Side-chain choices for a nanobody against RelE

The surface this nanobody covered on RelE, a bacterial addiction module toxin, was mostly helical, with adjoining strand and loop residues. It mixed aliphatic and aromatic side chains with polar groups and exposed backbone.

Target sequence: MTLPKKEDYIFYQGEKFQVEFYFTKTGKMPAKEYLEKESLDVQVKLAALVKYIADYGRLYDITKFRKVDSRDNIFEFKPVNHRFFSFFYKGRKIIITNAYMKKSQKVSKGDLEKARNMKKAYADRIKGGIYYEKN

Starting nanobody: QWQLVESGGGLVQAGGSLRLSCTASGFTFSRYFMGWYRQTAGNEREWVALINNKGETLYADSVKGRFTISRDNAKNTVYLQMNSLKPEDTAVYYCTAARGADILFGKAYWGQGTPVTVSS

Structure prediction before any mutation:
């Protein structure tokens, strides 16, 4: 079993939410890999947004964090000109799925579809008891 | 057993310079973000500068343009070059290390600290 450890997929444990990176069946973390390739400015700004939401649970500033898909309840963190898709899950969790660099005012439909697929995969793997390591 | 050992602190006149060093062991240095925090008397520790595993740097506004963070992965060492020092830079300076953005959350390895005093 090559699943990532808690120290690798937990981005931040806040007062209201735990924020994690989604990982695939082979242990890859698309959003984390994207973030690690980006500038320090993007990394710092995402971390600040994550800390704020995870500690306070508030979603007021839509220029920083907003719902982008009401059908599947997909949200995005908006550091600078990058977009990190995410979803809320029971157990006080926010899961960050994937990211892209904004090139237009429209949401990237292809990247949004990837986020929807990752949310479904997460939910299916949770239901099957195969996502997190067993204690 | 990880270890972070700071050196280079001391007493310096305002307008002067100091170079802080921090040597690391017990973890894969090249994969870690390195940083400096400082603590003035009666206050919480504050972030000063950081350098990621790719060598990119970021600074607090209060030190931007005066301080330079750098790293030497071959020596497992991070540096803080402090120029144009002011009395308000007087603090204990802490070397920090973390995997990624945890360093900004203070979830890091911490050195013992090296005191810096800037006299007028």
């Amino acid at each position: 079993m090559t699943l990532p450890k808690k120290e690798d997929y937990i981005f931040y444990q806040g007062e209201k939410f735990q924020v994690e990176f989604y990982f695939t069946k082979t242990g890859k973390m698309p959003a984390k890999e994207y973030l690690e390739k980006e500038s320090l400015d993007v990394q710092v700004k995402l971390a600040a947004l994550v800390k704020y939401i995870a500690d306070y649970g508030r979603l007021y500033d839509i220029t920083k964090f907003r719902k982008v898909d009401s059908r599947d309840n997909i949200f995005e963190f908006k550091p600078v000109n990058h977009r990190f898709f995410s979803f809320f899950y029971k157990g006080r969790k926010i899961i960050i799925t994937n990211a892209y660099m904004k090139k237009s005012q429209k949401v990237s439909k292809g990247d949004l579809e990837k986020a929807r697929n990752m949310k479904k995969a997460y939910a299916d793997r949770i239901k099957g008891g195969i996502y997190y390591e067993k204690n | 057993q990880w270890q972070l050992v700071e050196s280079g602190g001391g007493l310096v006149q305002a307008g002067g310079s100091l170079r802080l060093s921090c040597t690391a062991s017990g973890f894969t240095f090249s994969r870690y973000f390195m940083g400096w925090y400082r603590q003035t008397a009666g206050n919480e520790r504050e972030w000063v500068a950081l350098i990621n595993n790719k060598g990119e740097t970021l600074y607090a506004d209060s030190v931007k343009g005066r301080f330079t963070i750098s790293r030497d992965n071959a020596k497992n060492t991070v540096y803080l070059q402090m120029n144009s020092l002011k009395p308000e830079d007087t603090a204990v300076y802490y070397c920090t290390a973390a995997r990624g953005a945890d360093i900004l959350f203070g979830k890091a390895y911490w050195g013992q600290g090296t005191p810096v005093t800037v006299s007028s």

All structures and binding effects here were inferred by computation, not observed in experiments. Numbering is sequential along each chain and follows no antibody scheme.

Initially, the binder's CDR1 rested Phe33 against RelE Gln43. In CDR2, Leu50 and Leu58 covered target Leu40, with Leu58 also reaching Val44, while Lys54 and Glu56 hydrogen-bonded to the target backbone at Glu36 and Leu40, respectively. In CDR3, Ala101 met target Phe11, Leu104 met Val44, and Phe105 lay against Tyr12, Ala47 and Lys51. Each candidate was built on, and compared with, the best design so far, the incumbent.

Carrying R31K, the binder was predicted to attach about as firmly as before. Neither arginine nor lysine at this CDR1 position kept steady contact with RelE, and the starting design remained the incumbent.

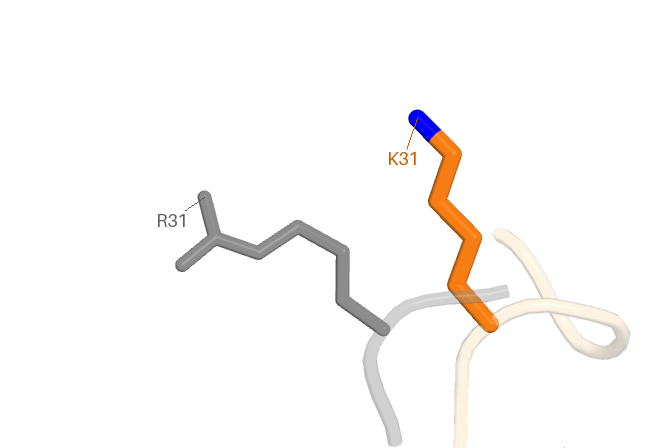
R31K, with the old side chain gray and the new one orange; target residues, blue in the close-ups, are too distant to appear here. Only one of the repeated predictions is pictured each time, with dashes for its possible hydrogen bonds; some don't hold up in repeat predictions, and the text doesn't count them.

The next candidate combined L50S, L58Y and L104F, and modelled binding was diminished. These leucines had together covered target Leu40 and Val44, and without them no reliable pose emerged. Disrupted hydrophobic packing was a plausible cause, though no single mutation could be blamed.

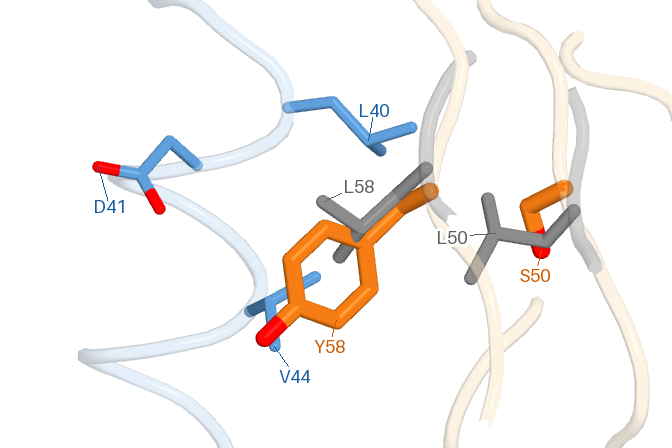
L58Y and L50S with target Leu40, Asp41 and Val44.

F33Y was an affinity-enhancing change in the model. The CDR1 ring still lay against target Gln43, and the tyrosine now hydrogen-bonded to it as well. The added hydroxyl probably gave the glutamine a polar partner at no cost in packing. This candidate became the incumbent.

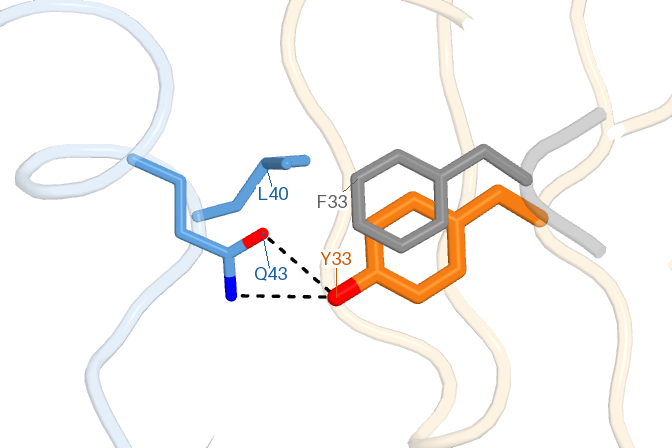
F33Y with target Leu40 and Gln43.

Computationally, the binder carrying N52Y, D102Y and F105V bound far less favorably than the incumbent. Asn52 in CDR2 and Asp102 in CDR3 had only grazed target Leu40 and Glu7, respectively, whereas Phe105 had sat against Phe11, Tyr12 and Ala47. The candidate could not be placed with confidence. Losing the aromatic ring was one suspect, but either new tyrosine might also have interfered.

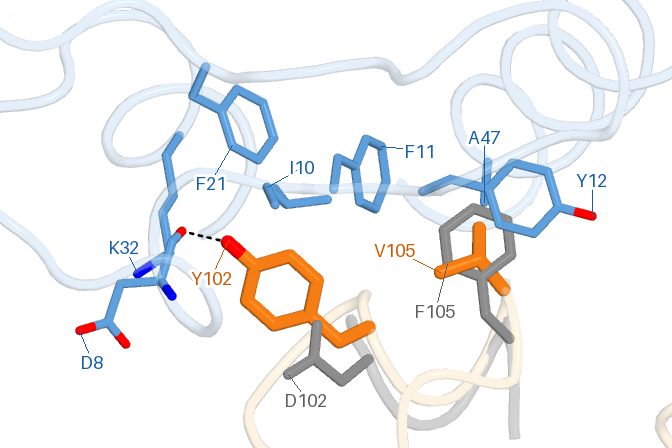
F105V and D102Y among target residues including Phe11, Tyr12 and Ala47.

What A101I did to predicted binding was strengthen it. Alanine in CDR3 had reached only target Phe11, while isoleucine also reached Gln43 and Val44, suggesting that it filled spare room between strand and helix. Binder Lys107 gained a hydrogen bond to the backbone of target Glu7, and binder Glu56 lost contact with Ser39. The mutation was kept.

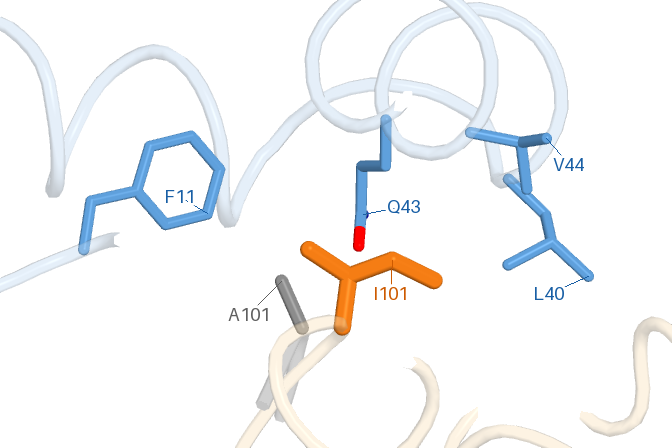
A101I with target Phe11, Leu40, Gln43 and Val44.

Here's what N52P did to this binder: it lowered the computed affinity. Proline pressed against target Leu40, which asparagine had only brushed. Other contacts appeared too, but binder Glu56 lost its packing against Leu40, Phe105 left target Lys51, and the Lys107 bond to target Glu7 disappeared. Proline's constrained backbone may have distorted CDR2.

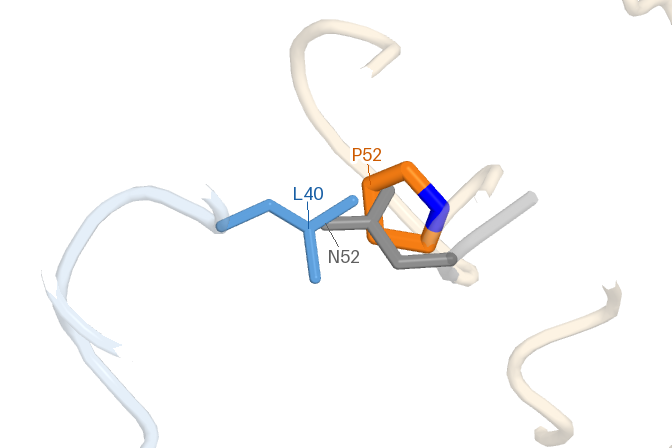
N52P beside target Leu40.

With E56R, the binder was expected to attach far less firmly. Glutamate had touched target Leu40 and hydrogen-bonded to its backbone; arginine instead bonded to the Lys37 backbone and leaned on Glu38. The pose moved, separating binder Leu50 from Leu40 and breaking a bond from binder Lys107 to the Ile10 backbone. Since Leu40 sat where a loop entered a helix, it probably offered a free backbone NH, which a carboxylate can pair with and arginine's side chain cannot.

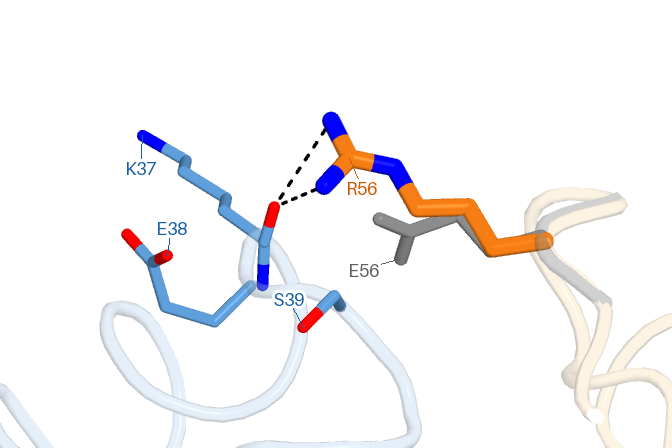
E56R with target Lys37, Glu38 and Ser39, the old binder overlaid on the new pose.

When N52L was examined, predicted binding was essentially unaffected. Leucine made fuller contact with target Leu40 than asparagine had, but binder Leu50 lost its own contact there. One hydrophobic contact apparently replaced another, and Asn52 stayed.

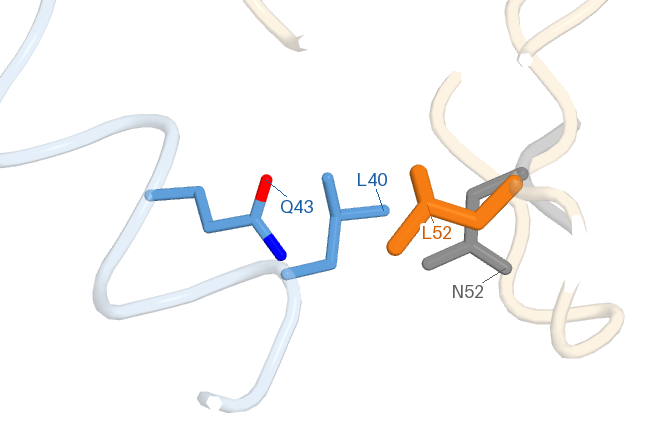
N52L with target Leu40 and Gln43.

In the modelled complex, I101W was roughly affinity-neutral. Tryptophan kept target Phe11 and Gln43, gave up Val44, and spread onto Phe21, Lys32, Leu35 and Glu36. Meanwhile, binder Lys107 lost its backbone bonds to target Glu7 and Ile10. There was room for a large ring, but losses elsewhere may have cancelled the benefit, and Ile101 was retained.

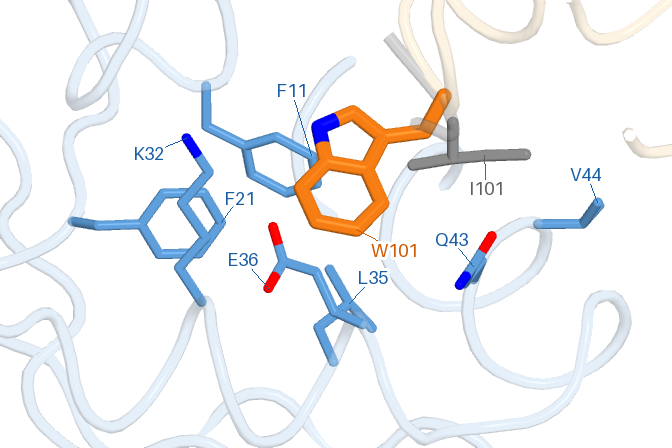
I101W with target Phe11, Phe21, Lys32, Leu35, Glu36, Gln43 and Val44.

By calculation, the binder carrying K107W bound comparably to the incumbent. This CDR3 position exchanged hydrogen bonds to the target backbone at Glu7 and Ile10 for packing against Ile10, Tyr12 and Gln13. It looked like an even trade, and lysine stayed.

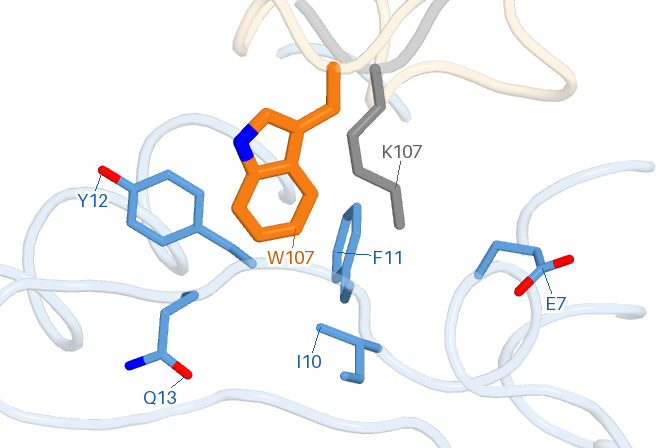
K107W with target Glu7, Ile10, Phe11, Tyr12 and Gln13.

What E56M did to modelled binding was weaken it greatly. Methionine merely skimmed target Lys37 through Leu40, without the backbone hydrogen bond, and binder Leu50 and Lys107 lost contacts too. Because methionine is close to glutamate in length, this pointed to the carboxylate as the feature that mattered.

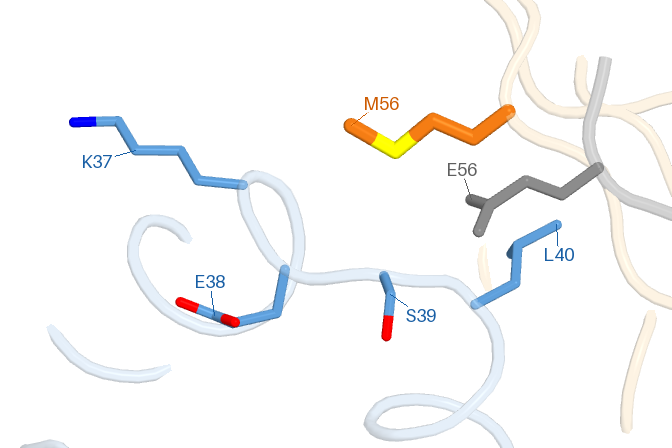
E56M with target Lys37, Glu38, Ser39 and Leu40.

As for Y33H, it lowered the predicted affinity. Tyrosine's hydrogen bond to target Gln43 vanished, histidine found no lasting contact, and the binder settled differently. New contacts, including binder Ile101 against target Phe21, did not compensate. Histidine can form hydrogen bonds, but it was probably too short to stand in for tyrosine.

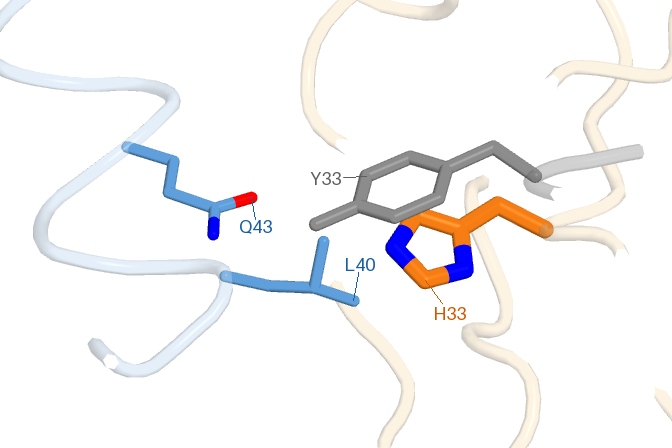
Y33H with target Leu40 and Gln43.

Carrying K54P, E56N and F105N, the binder was predicted to hold RelE much less firmly. Pro54 lost lysine's bond to the target backbone, by then at Lys37, and Asn56 hardly reached target Leu40. Asn105 stayed against target Phe11 and Tyr12 and bonded to the Phe11 backbone, but gave up Ala47 and Lys51. The pose also changed. Losing Glu56 might have sufficed, although the three effects could not be separated.

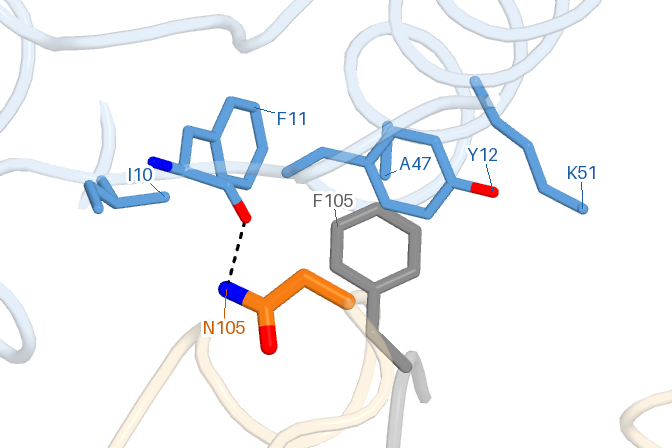
F105N with target Ile10, Phe11, Tyr12, Ala47 and Lys51.

Next came L50W, and computed binding was enhanced by it. This CDR2 side chain switched from target Leu40 to Val44, while binder Tyr33 picked up Leu40. Binder Ile101 traded target Phe11 for Phe21, and Phe105 lost target Lys51. With so much rearranged, the gain may have come from the overall fit as much as from the indole. This candidate became the incumbent.

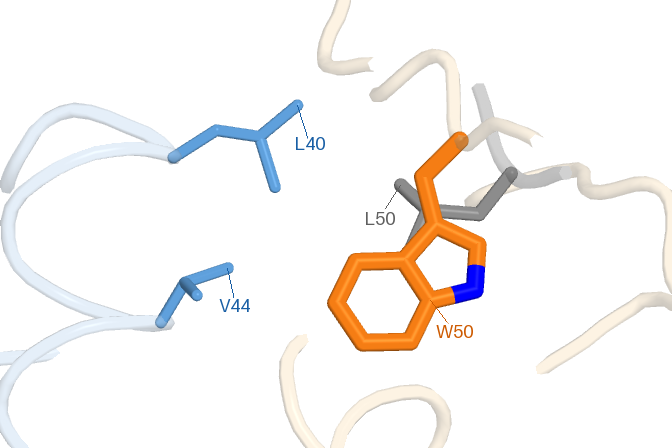
L50W with target Leu40 and Val44.

K107R was close to an affinity-neutral change in the prediction. Its hydrogen bond to the target backbone moved from Glu7 to Phe11, and binder Arg99 gained salt bridges to target Glu7 and Asp8. Some packing was lost, including binder Tyr33 against Leu40. Salt bridges carry a desolvation cost, which may also have limited the return. Lys107 stayed.

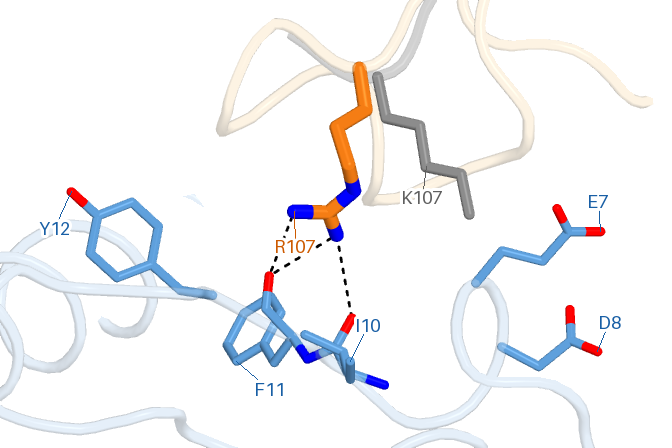
K107R with target Glu7, Asp8, Ile10, Phe11 and Tyr12.

Computationally, the L104K candidate bound far less favorably than the incumbent. Leucine in CDR3 had nestled among target Phe11, Gln43, Val44 and Ala47, of which lysine kept only Val44. Binder Ile101 also slid from target Phe21, Lys32 and Leu35 toward Phe11 and Val44. A charge was probably costly in this largely nonpolar spot.

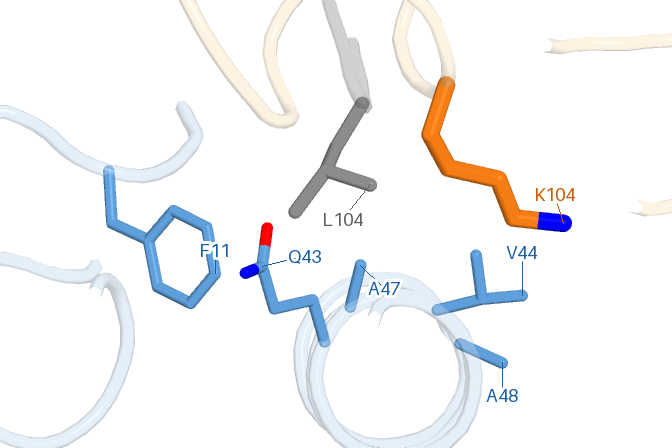
L104K with target Phe11, Gln43, Val44, Ala47 and Ala48.

What E56F did to expected binding was weaken it sharply. Glutamate had rested against target Ser39 and bonded to the Leu40 backbone, while phenylalanine yielded no dependable pose. There were no new contacts to interpret, but the result fitted the need for a hydrogen-bond acceptor here.

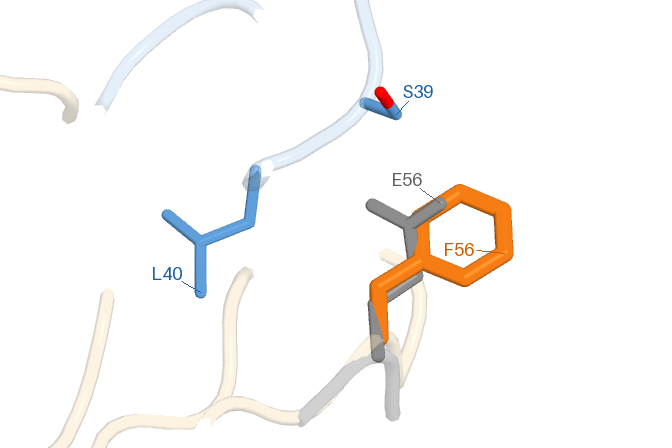
E56F with target Ser39 and Leu40.

Here's what R31K, W50L and L58A did together: they raised the predicted affinity, and all were kept. Lys31, like arginine, made no steady contact, and the restored Leu50 only skimmed target Leu40 and Val44, the latter having been tryptophan's partner. Ala58 still touched both, as leucine had, and the binder's framework Trp47 now reached Val44. A smaller residue at 58 may have let the framework approach, but L58A was never tested alone.

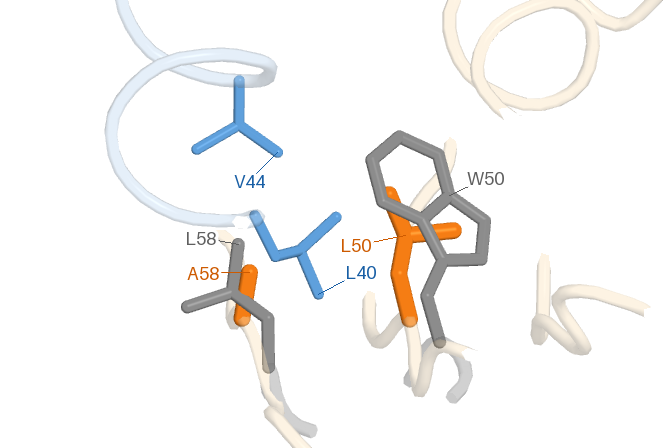
L58A and W50L with target Leu40 and Val44.

That candidate was the best overall, differing from the start by R31K, F33Y, L58A and A101I. It was predicted to bind far better than the starting design, with a confidently modelled interface.

Final nanobody: QWQLVESGGGLVQAGGSLRLSCTASGFTFSKYYMGWYRQTAGNEREWVALINNKGETAYADSVKGRFTISRDNAKNTVYLQMNSLKPEDTAVYYCTAARGIDILFGKAYWGQGTPVTVSS

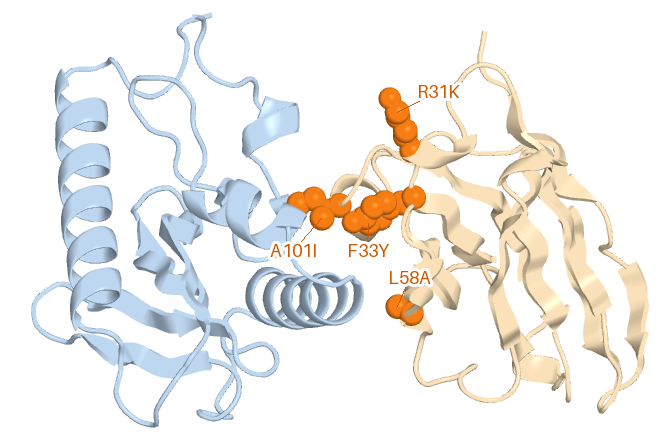
The final complex, with RelE pale blue, the nanobody pale orange, and side chains that differ from the start as orange spheres.

Against this face of RelE, the predictions favored two polar anchors on the binder: Glu56 for the backbone of target Leu40, and Tyr33 for target Gln43. They also favored a hydrophobic CDR3, with isoleucine or tryptophan at 101 and leucine at 104 against target Phe11, Val44 and Ala47. Binder Phe105 covered target Phe11, Tyr12 and Ala47 and looked worth keeping, though it was only changed in combinations. Over target Leu40 and Val44, the best arrangement had a small Ala58, with framework Trp47 joining in on Val44, and the preferred size at binder position 50 seemed to depend on its neighbors.

Binder position 31 tolerated lysine, 52 tolerated leucine, and 107 tolerated arginine or tryptophan, so extra contacts did not guarantee a predicted gain. The changes the predictions argued against were replacing Glu56, putting lysine at 104, shortening Tyr33 to histidine, and introducing proline at 52.